Mutations in a minibinder against a DUF433 protein

The target is a DUF433 domain-containing protein from Haliscomenobacter, and the sequence used here may be one domain of it.

Target sequence: MSTAALSIDNRIVTDQGILGGQPHIAQRRIRVKDIVQWYDLLKMDADEIAAAYDLELADIFAALAYYYHYRVALQEVWEKEELLVEELRKDMPSKIKRVVDGAN

The site combines loops and helices. The target's loops supply nonpolar I18, L19 and I30 beside basic R28, R29 and R31, while its helices supply W38, L42, Y53 and a stretch from E81 to R89. The binder has 70 residues and two helices.

Starting design: NPFSGLSKEEKEEAIAIQRLLLSATLDEINQPFMEEAKKKKPTKKDSKEFEQLVYEAEENLKAIVKEIRQ

The predicted pose of the binder on its target:
Amino acid sequence: MSTAALSIDNRIVTDQGILGGQPHIAQRRIRVKDIVQWYDLLKMDADEIAAAYDLELADIFAALAYYYHYRVALQEVWEKEELLVEELRKDMPSKIKRVVDGAN
Amino acid sequence: NPFSGLSKEEKEEAIAIQRLLLSATLDEINQPFMEEAKKKKPTKKDSKEFEQLVYEAEENLKAIVKEIRQ
Repeated sequence: MSTAALSIDNRIVTDQGILGGQPHIAQRRIRVKDIVQWYDLLKMDADEIAAAYDLELADIFAALAYYYHYRVALQEVWEKEELLVEELRKDMPSKIKRVVDGAN
Repeated sequence: NPFSGLSKEEKEEAIAIQRLLLSATLDEINQPFMEEAKKKKPTKKDSKEFEQLVYEAEENLKAIVKEIRQ
């Protein structure tokens, strides 16, 4: 048994080597968070998202079901991450800055 | 190696910070695609472009993590 099997037909998975371990559409690089942003913030219908990103409707509804099932926990994690990133950009010490900037 | 002076615990923290920054980078990649969608009803977008940018960000993270773990 794998923690990667998180929804019906394994459409929503996690893998530490993919998207930082964030839940996402299987075999794609589209996070549940991305679909939630397009659906809730941008107000795209599921059909519009599926057409724009070449996904099946089943993928969209699986991502939304996953989000609504874990909504409070996901929103808390996403809000905490945003705050931590903001603090890092303001107050990075030299060691942390070197680690952050090592990619450039 | 700029990470060779870090303890095991400091290396784990650095890796966690890099994963957090990947999350922010993915949001930044998505922002132009969301802005375009606000202007027009959905048209066929090049989903390959979006996913290619995400793939490149992930490969960069993998390289940094590998360097940290040396």

All structures and binding effects described here are predicted by computation, and none has been measured. Each variant is compared with its parent, the best design up to that point, and mutated positions always belong to the binder.

1. K to E at position 45 leaves predicted affinity about the same. This helix 2 residue makes no steady contact with the target as either lysine or glutamate, which probably explains why reversing its charge matters so little. The starting design remains the parent.

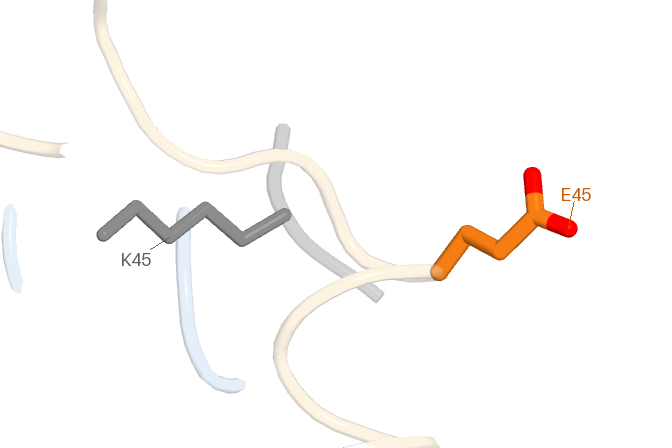
K to E at position 45, with the old binder laid onto the new pose, the old side chain gray and the new one orange; target residues, blue in other close-ups, are too distant to be drawn. Throughout, dashed lines are the polar contacts of just the one model drawn; the description keeps to bonds found in a majority of the models.

2. F to Y at position 3 is computed to be neutral. The loop phenylalanine rests against target V99, whereas the more polar tyrosine finds no lasting partner. That contact appears to contribute little, and the parent is kept.

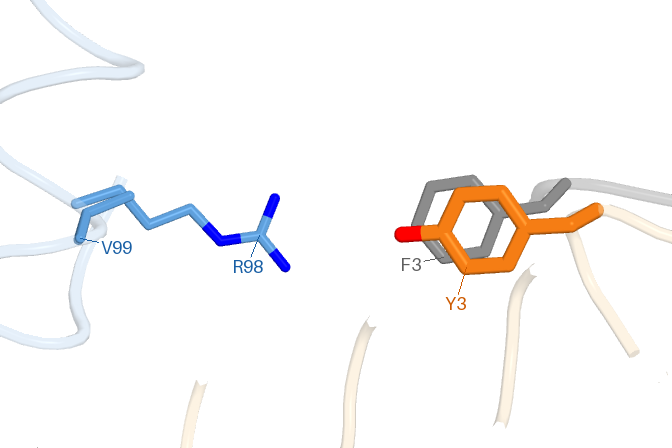
F to Y at position 3, with target R98 and V99.

3. F to Y at position 3 together with P to L at position 42 makes no appreciable difference to the modelled interaction. Binder Y3 again lacks the contact with target V99. In the loop between the binder's helices, leucine meets target A52 and Y53 where proline met M44, possibly an even trade of nonpolar contacts. Neither mutation is retained.

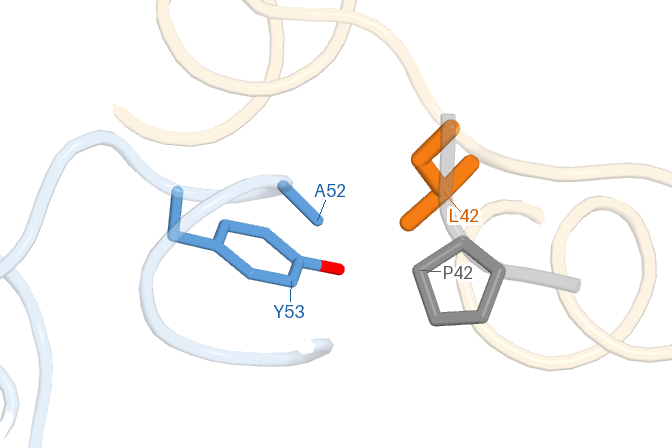
P to L at position 42, with target A52 and Y53 and the old binder laid onto the new pose.

4. E to D at position 51 is predicted to destabilize the complex. Glutamate forms a salt bridge with target R28, hydrogen-bonds to the backbone of R29 and lies against R29 and I30. Aspartate, one methylene shorter, keeps only the salt bridge. The position seems to need reach as well as charge, and binder E51 stays.

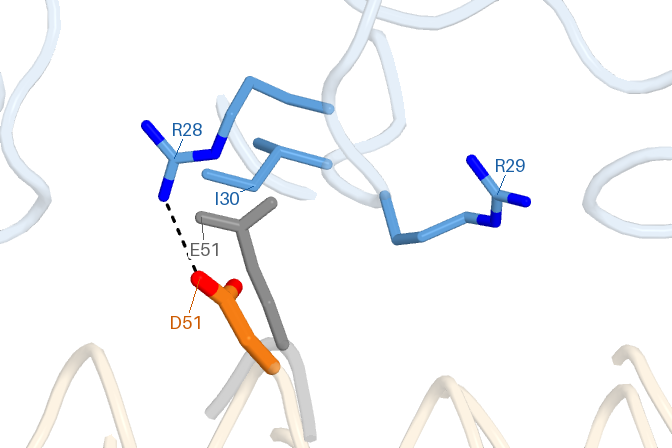
E to D at position 51, with target R28, R29 and I30.

5. With A to V at position 37, predicted affinity decreases. Valine keeps alanine's contact with target L42 and adds M44, but binder M34, a helical turn away, loses target W38. The branched side chain may disturb the close fit here, and valine also suits a helix less well than alanine. The mutation is dropped.

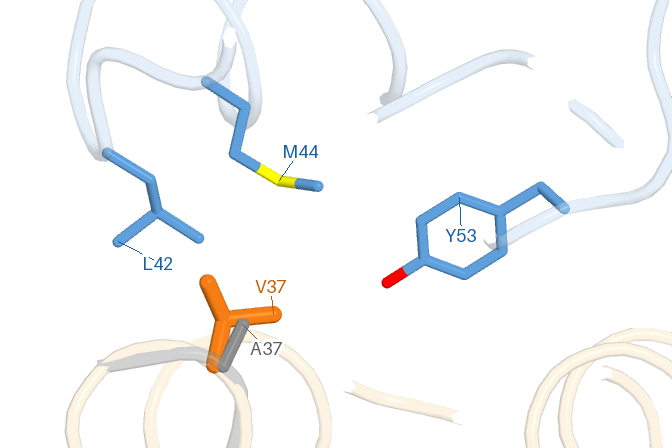
A to V at position 37, with target L42, M44 and Y53.

6. A to W at position 24, combined with K to V at position 45, is computed to be strongly unfavorable. The variant has no reliable bound arrangement, so its contacts cannot be read. In the parent, binder A24 sits against target V85 and binder K45 has no steady partner. Crowding by tryptophan is a plausible cause, but neither mutation is tested alone. Both are discarded.

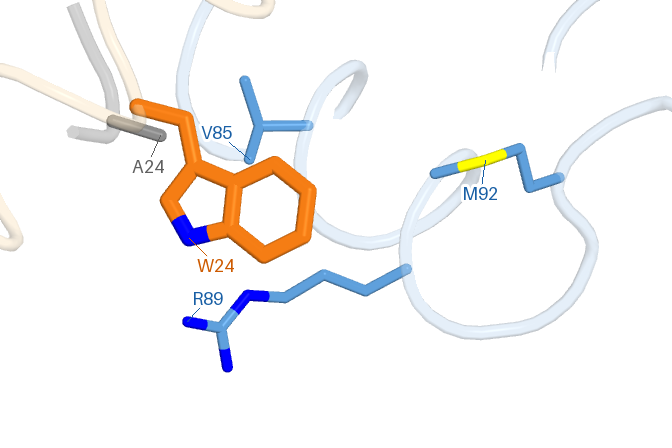
A to W at position 24, with target V85, R89 and M92.

7. After L to A at position 26, the modelled interaction gets weaker. Alanine still touches target R31, as leucine does, but offers much less nonpolar surface. Binder S23 gains a hydrogen bond to target Q22, while binder N30 no longer nestles against target W38. Leucine's bulk probably helps seat helix 1, and the parent keeps it.

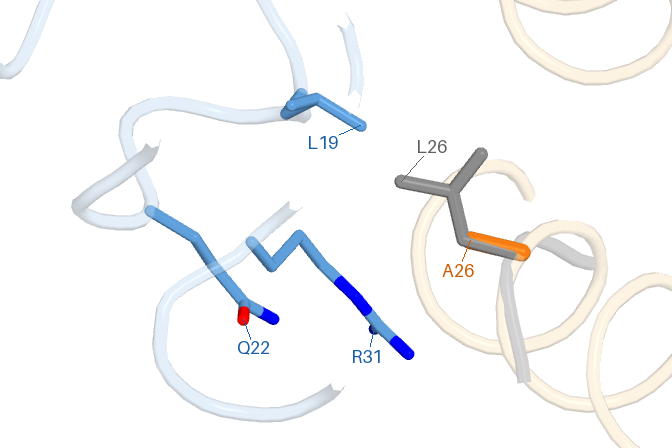
L to A at position 26, with target L19, Q22 and R31.

8. S to G at position 23 is predicted to stabilize the complex. Serine's hydrogen bond to target E81 disappears, and glycine only grazes target Q22 and R31. Elsewhere, binder L21 comes against target V85 and binder S47 hydrogen-bonds to the backbone of target Y53. Removing the side chain may let the binder settle differently. This variant becomes the parent.

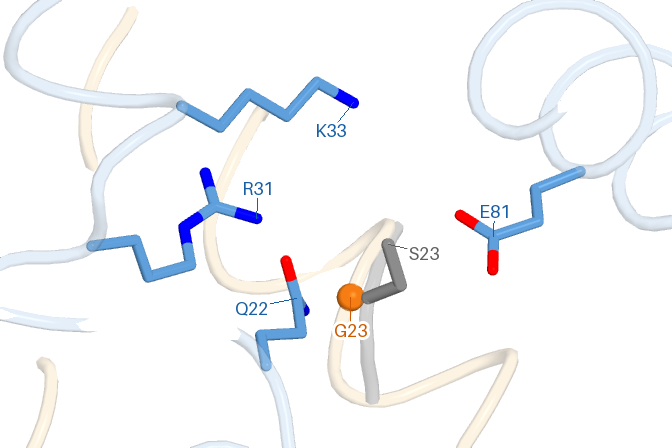
S to G at position 23, with target Q22, R31, K33 and E81.

9. For I to W at position 68, predicted affinity is lower. Isoleucine has no steady target contact, while tryptophan reaches target V99. Binder I17, L20 and K44 also gain contacts with target V100, L88 and D54, respectively. These additions do not explain the decline, and the parent is unchanged.

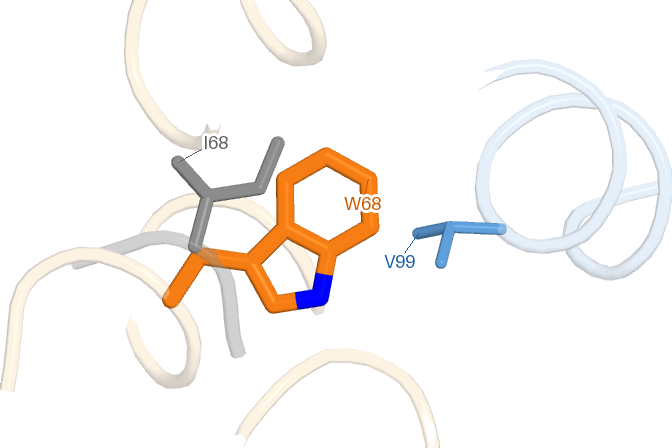
I to W at position 68, with target V99.

10. L to D at position 26 is predicted to destabilize the complex severely. The parent's leucine lies against target R31, but the variant cannot be placed on the target with confidence. Although an acid might seem a natural partner for arginine, arginine also has a hydrocarbon stem. Taken with the alanine variant, this suggests a need for nonpolar bulk, and leucine stays.

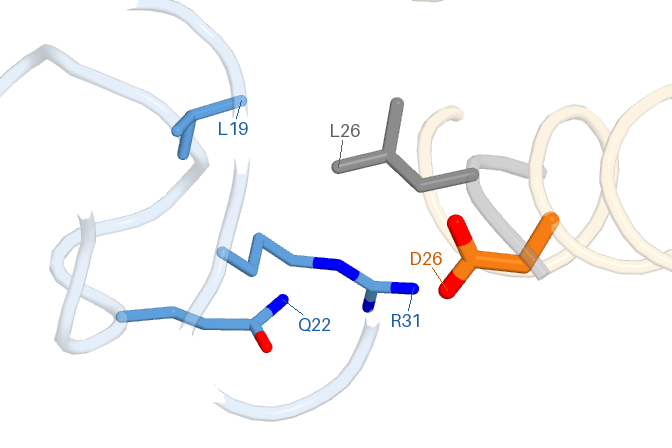
L to D at position 26, laid onto the parent's pose, with target L19, Q22 and R31.

11. With K to N at position 41, the modelled interaction gets much weaker. The loop lysine only brushes target E48, and asparagine has no steady partner. The binder shifts, with its L21 losing target V85, its M34 losing target L41 and its Y55 gaining target R29. The local contact hardly accounts for so large an effect, which may instead arise from altered loop geometry. The mutation is not kept.

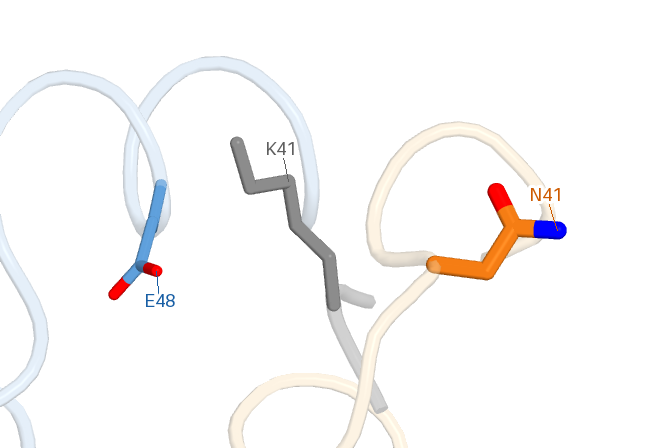
K to N at position 41, with target E48.

12. E to D at position 58 is computed to be strongly favorable. Aspartate preserves glutamate's salt bridge with target R29, its hydrogen bond to the L19 backbone and its nonpolar contact with L19, but leans against I18 instead of R29. Binder R19 gains target G20, binder Y55 gains target R29, and binder S47 moves its hydrogen bond from the backbone of target Y53 to that of A52. Binder L21 and N30 stop resting against target V85 and W38, respectively. The shorter acid may draw the target loop closer while keeping the same polar links. This variant is the new parent.

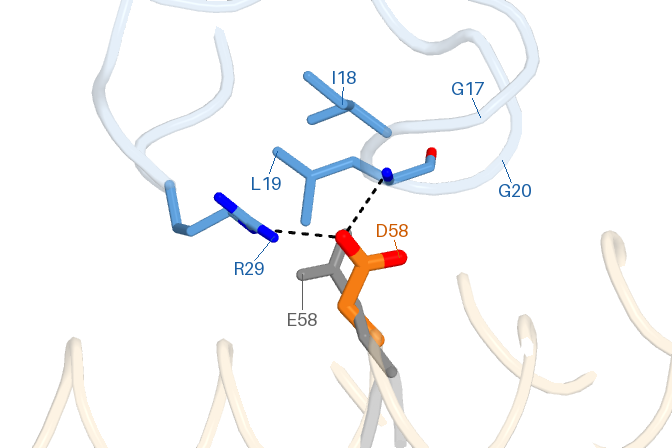
E to D at position 58, with target G17, I18, L19, G20 and R29.

13. R to T at position 19 plus Y to W at position 55 leaves predicted affinity essentially level. Threonine touches target G20 as arginine does, and tryptophan takes over tyrosine's place against target R29. Either aromatic ring can plausibly lie along an arginine. Neither mutation is carried forward.

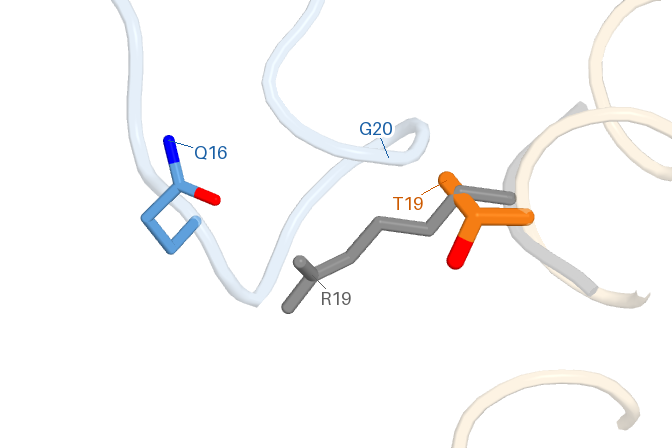
R to T at position 19, with target Q16 and G20.

14. G to S at position 23 is computed to have little effect. Serine restores the hydrogen bond to target E81 in place of glycine's faint contacts with Q22 and R31. This reverses the mutation of variant 8 without a matching penalty, so glycine's advantage may depend on the rest of the binder, which now includes D58. The parent retains glycine.

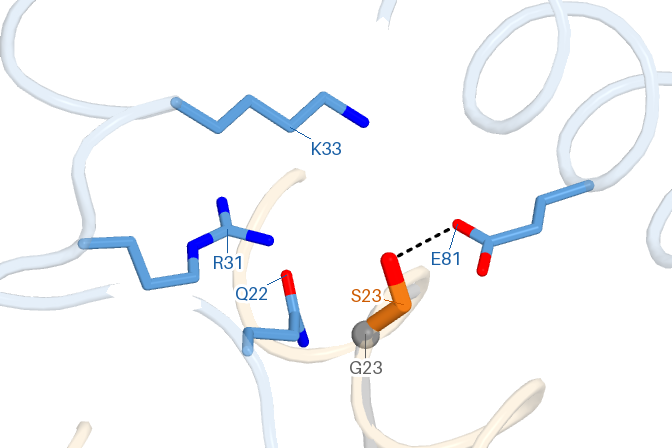
G to S at position 23, with target Q22, R31, K33 and E81.

15. With L to Y at position 61, the modelled interaction holds about steady. Tyrosine lies against target G20, which leucine scarcely reaches, but binder L20 loses target V85 and binder D58 loses target I18. The gain and the losses may cancel, and the parent stands.

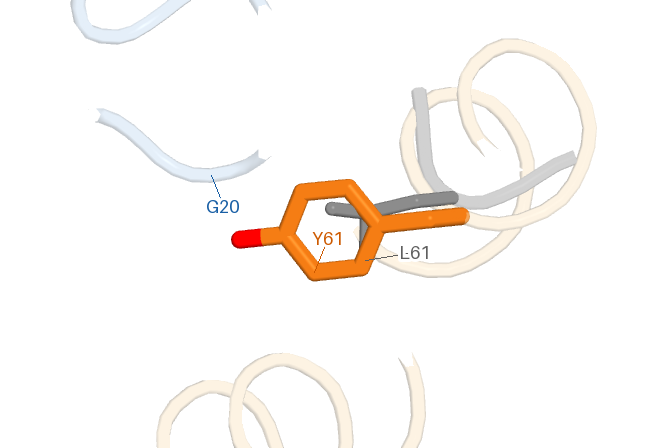
L to Y at position 61, with target G20.

16. When L to Q at position 22 accompanies D to F at position 58, predicted affinity decreases sharply. No dependable model of the complex emerges. Both original residues contact target L19. Glutamine makes one of them polar, while phenylalanine cannot supply aspartate's backbone hydrogen bond or its salt bridge with target R29. Either change or both could be responsible, and both are dropped.

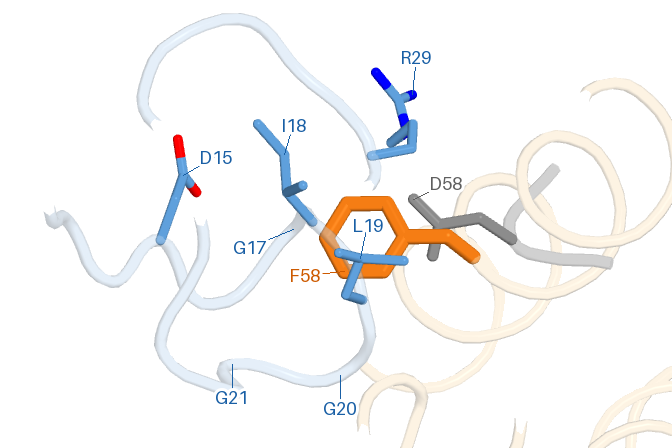
D to F at position 58, laid onto the parent's pose, with target residues including I18, L19, G20 and R29.

17. Q to N at position 18 is predicted to neither stabilize nor destabilize the complex. Glutamine just skims target V99, and the shorter asparagine has no regular contact. As at position 3, a link to this target residue appears dispensable. The parent is kept.

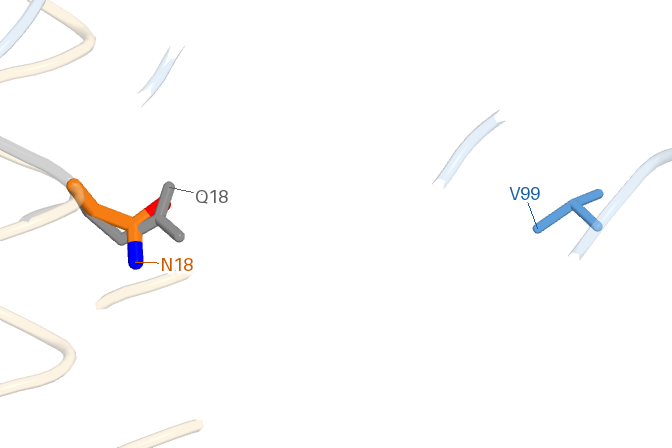
Q to N at position 18, with target V99.

18. R to V at position 19 gives much the same predicted affinity. Valine meets target G20, as arginine and threonine do, so this contact seems to need neither length nor positive charge. Arginine stays in the parent.

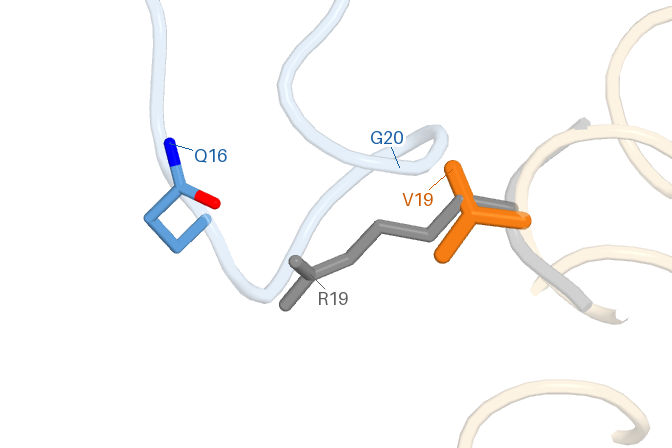
R to V at position 19, with target Q16 and G20.

19. With P to L at position 32 and S to G at position 47, predicted affinity increases. Position 32 has no steady target contact before or after. Serine 47 hydrogen-bonds to the backbone of target A52 and rests on Y53, whereas glycine touches both only lightly. Binder L26 gains target L19 and binder N30 settles back against target W38, while binder K41 loses a salt bridge with target E48. Replacing proline may regularize helix 1, and glycine may allow a closer approach, but their effects are not separated. Both mutations are carried forward.

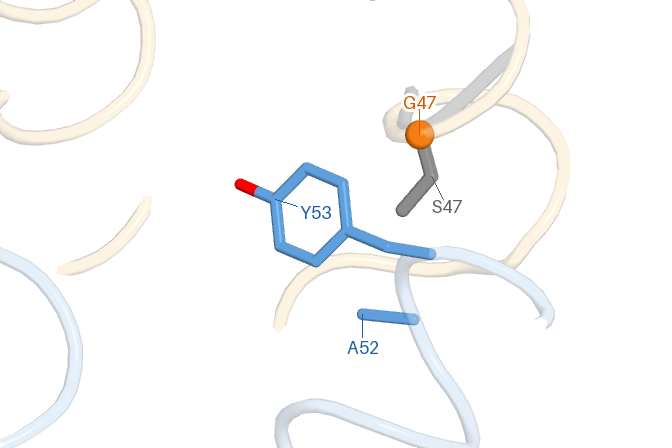
S to G at position 47, with target A52 and Y53.

The best design overall is variant 19, whose predicted affinity is much higher than that of the start and whose interface is modelled with confidence. It carries S to G at position 23, P to L at position 32, S to G at position 47 and E to D at position 58.

Final design: NPFSGLSKEEKEEAIAIQRLLLGATLDEINQLFMEEAKKKKPTKKDGKEFEQLVYEADENLKAIVKEIRQ

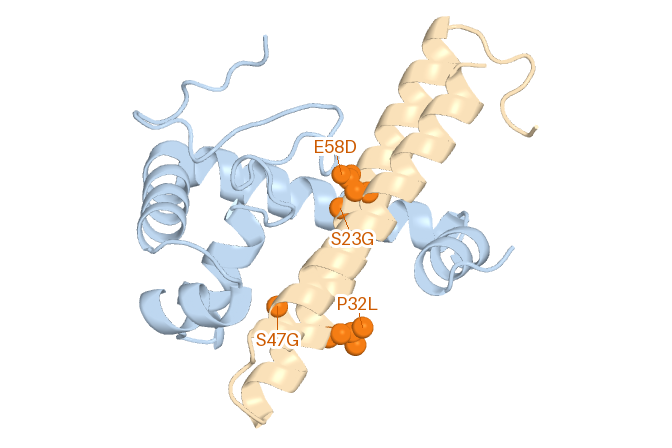
The whole final complex, with the target pale blue, the binder pale orange and the side chains that differ from the start as orange spheres.

The predictions favor a binder that meets this target's basic residues with acids of suitable length. Position 51 does better with glutamate, which reaches both target R28 and the R29 backbone. Position 58 does much better with aspartate, which links target R29 and the L19 backbone. The same shortening thus has opposite effects two helical turns apart. In the final model, binder D27 also pairs with target R31 and K33, binder E28 with target R89 and binder E59 with target R29, though these positions are not varied.

Around the charges, the predictions favor closely fitted nonpolar side chains. Leucine at position 26, against target L19 and R31, is preferred to alanine or aspartate, and alanine at position 37 is preferred to valine. Binder M34 and F50 cover the patch around target W38, binder L20 and A24 meet target V85, and binder L22 meets target L19, although no variant isolates their contributions. Leucine at 32 and glycine at 47 are favored as a pair, while glycine at 23 helps in one background and is about equal to serine in another. Positions 3, 18, 19, 45 and 61 tolerate the substitutions tried.

The largest predicted losses argue against aspartate at 26, asparagine at 41, tryptophan at 24 paired with valine at 45, and glutamine at 22 paired with phenylalanine at 58. Tryptophan at 68 is also disfavored despite the contacts it adds, so touching more of this target does not by itself raise predicted affinity.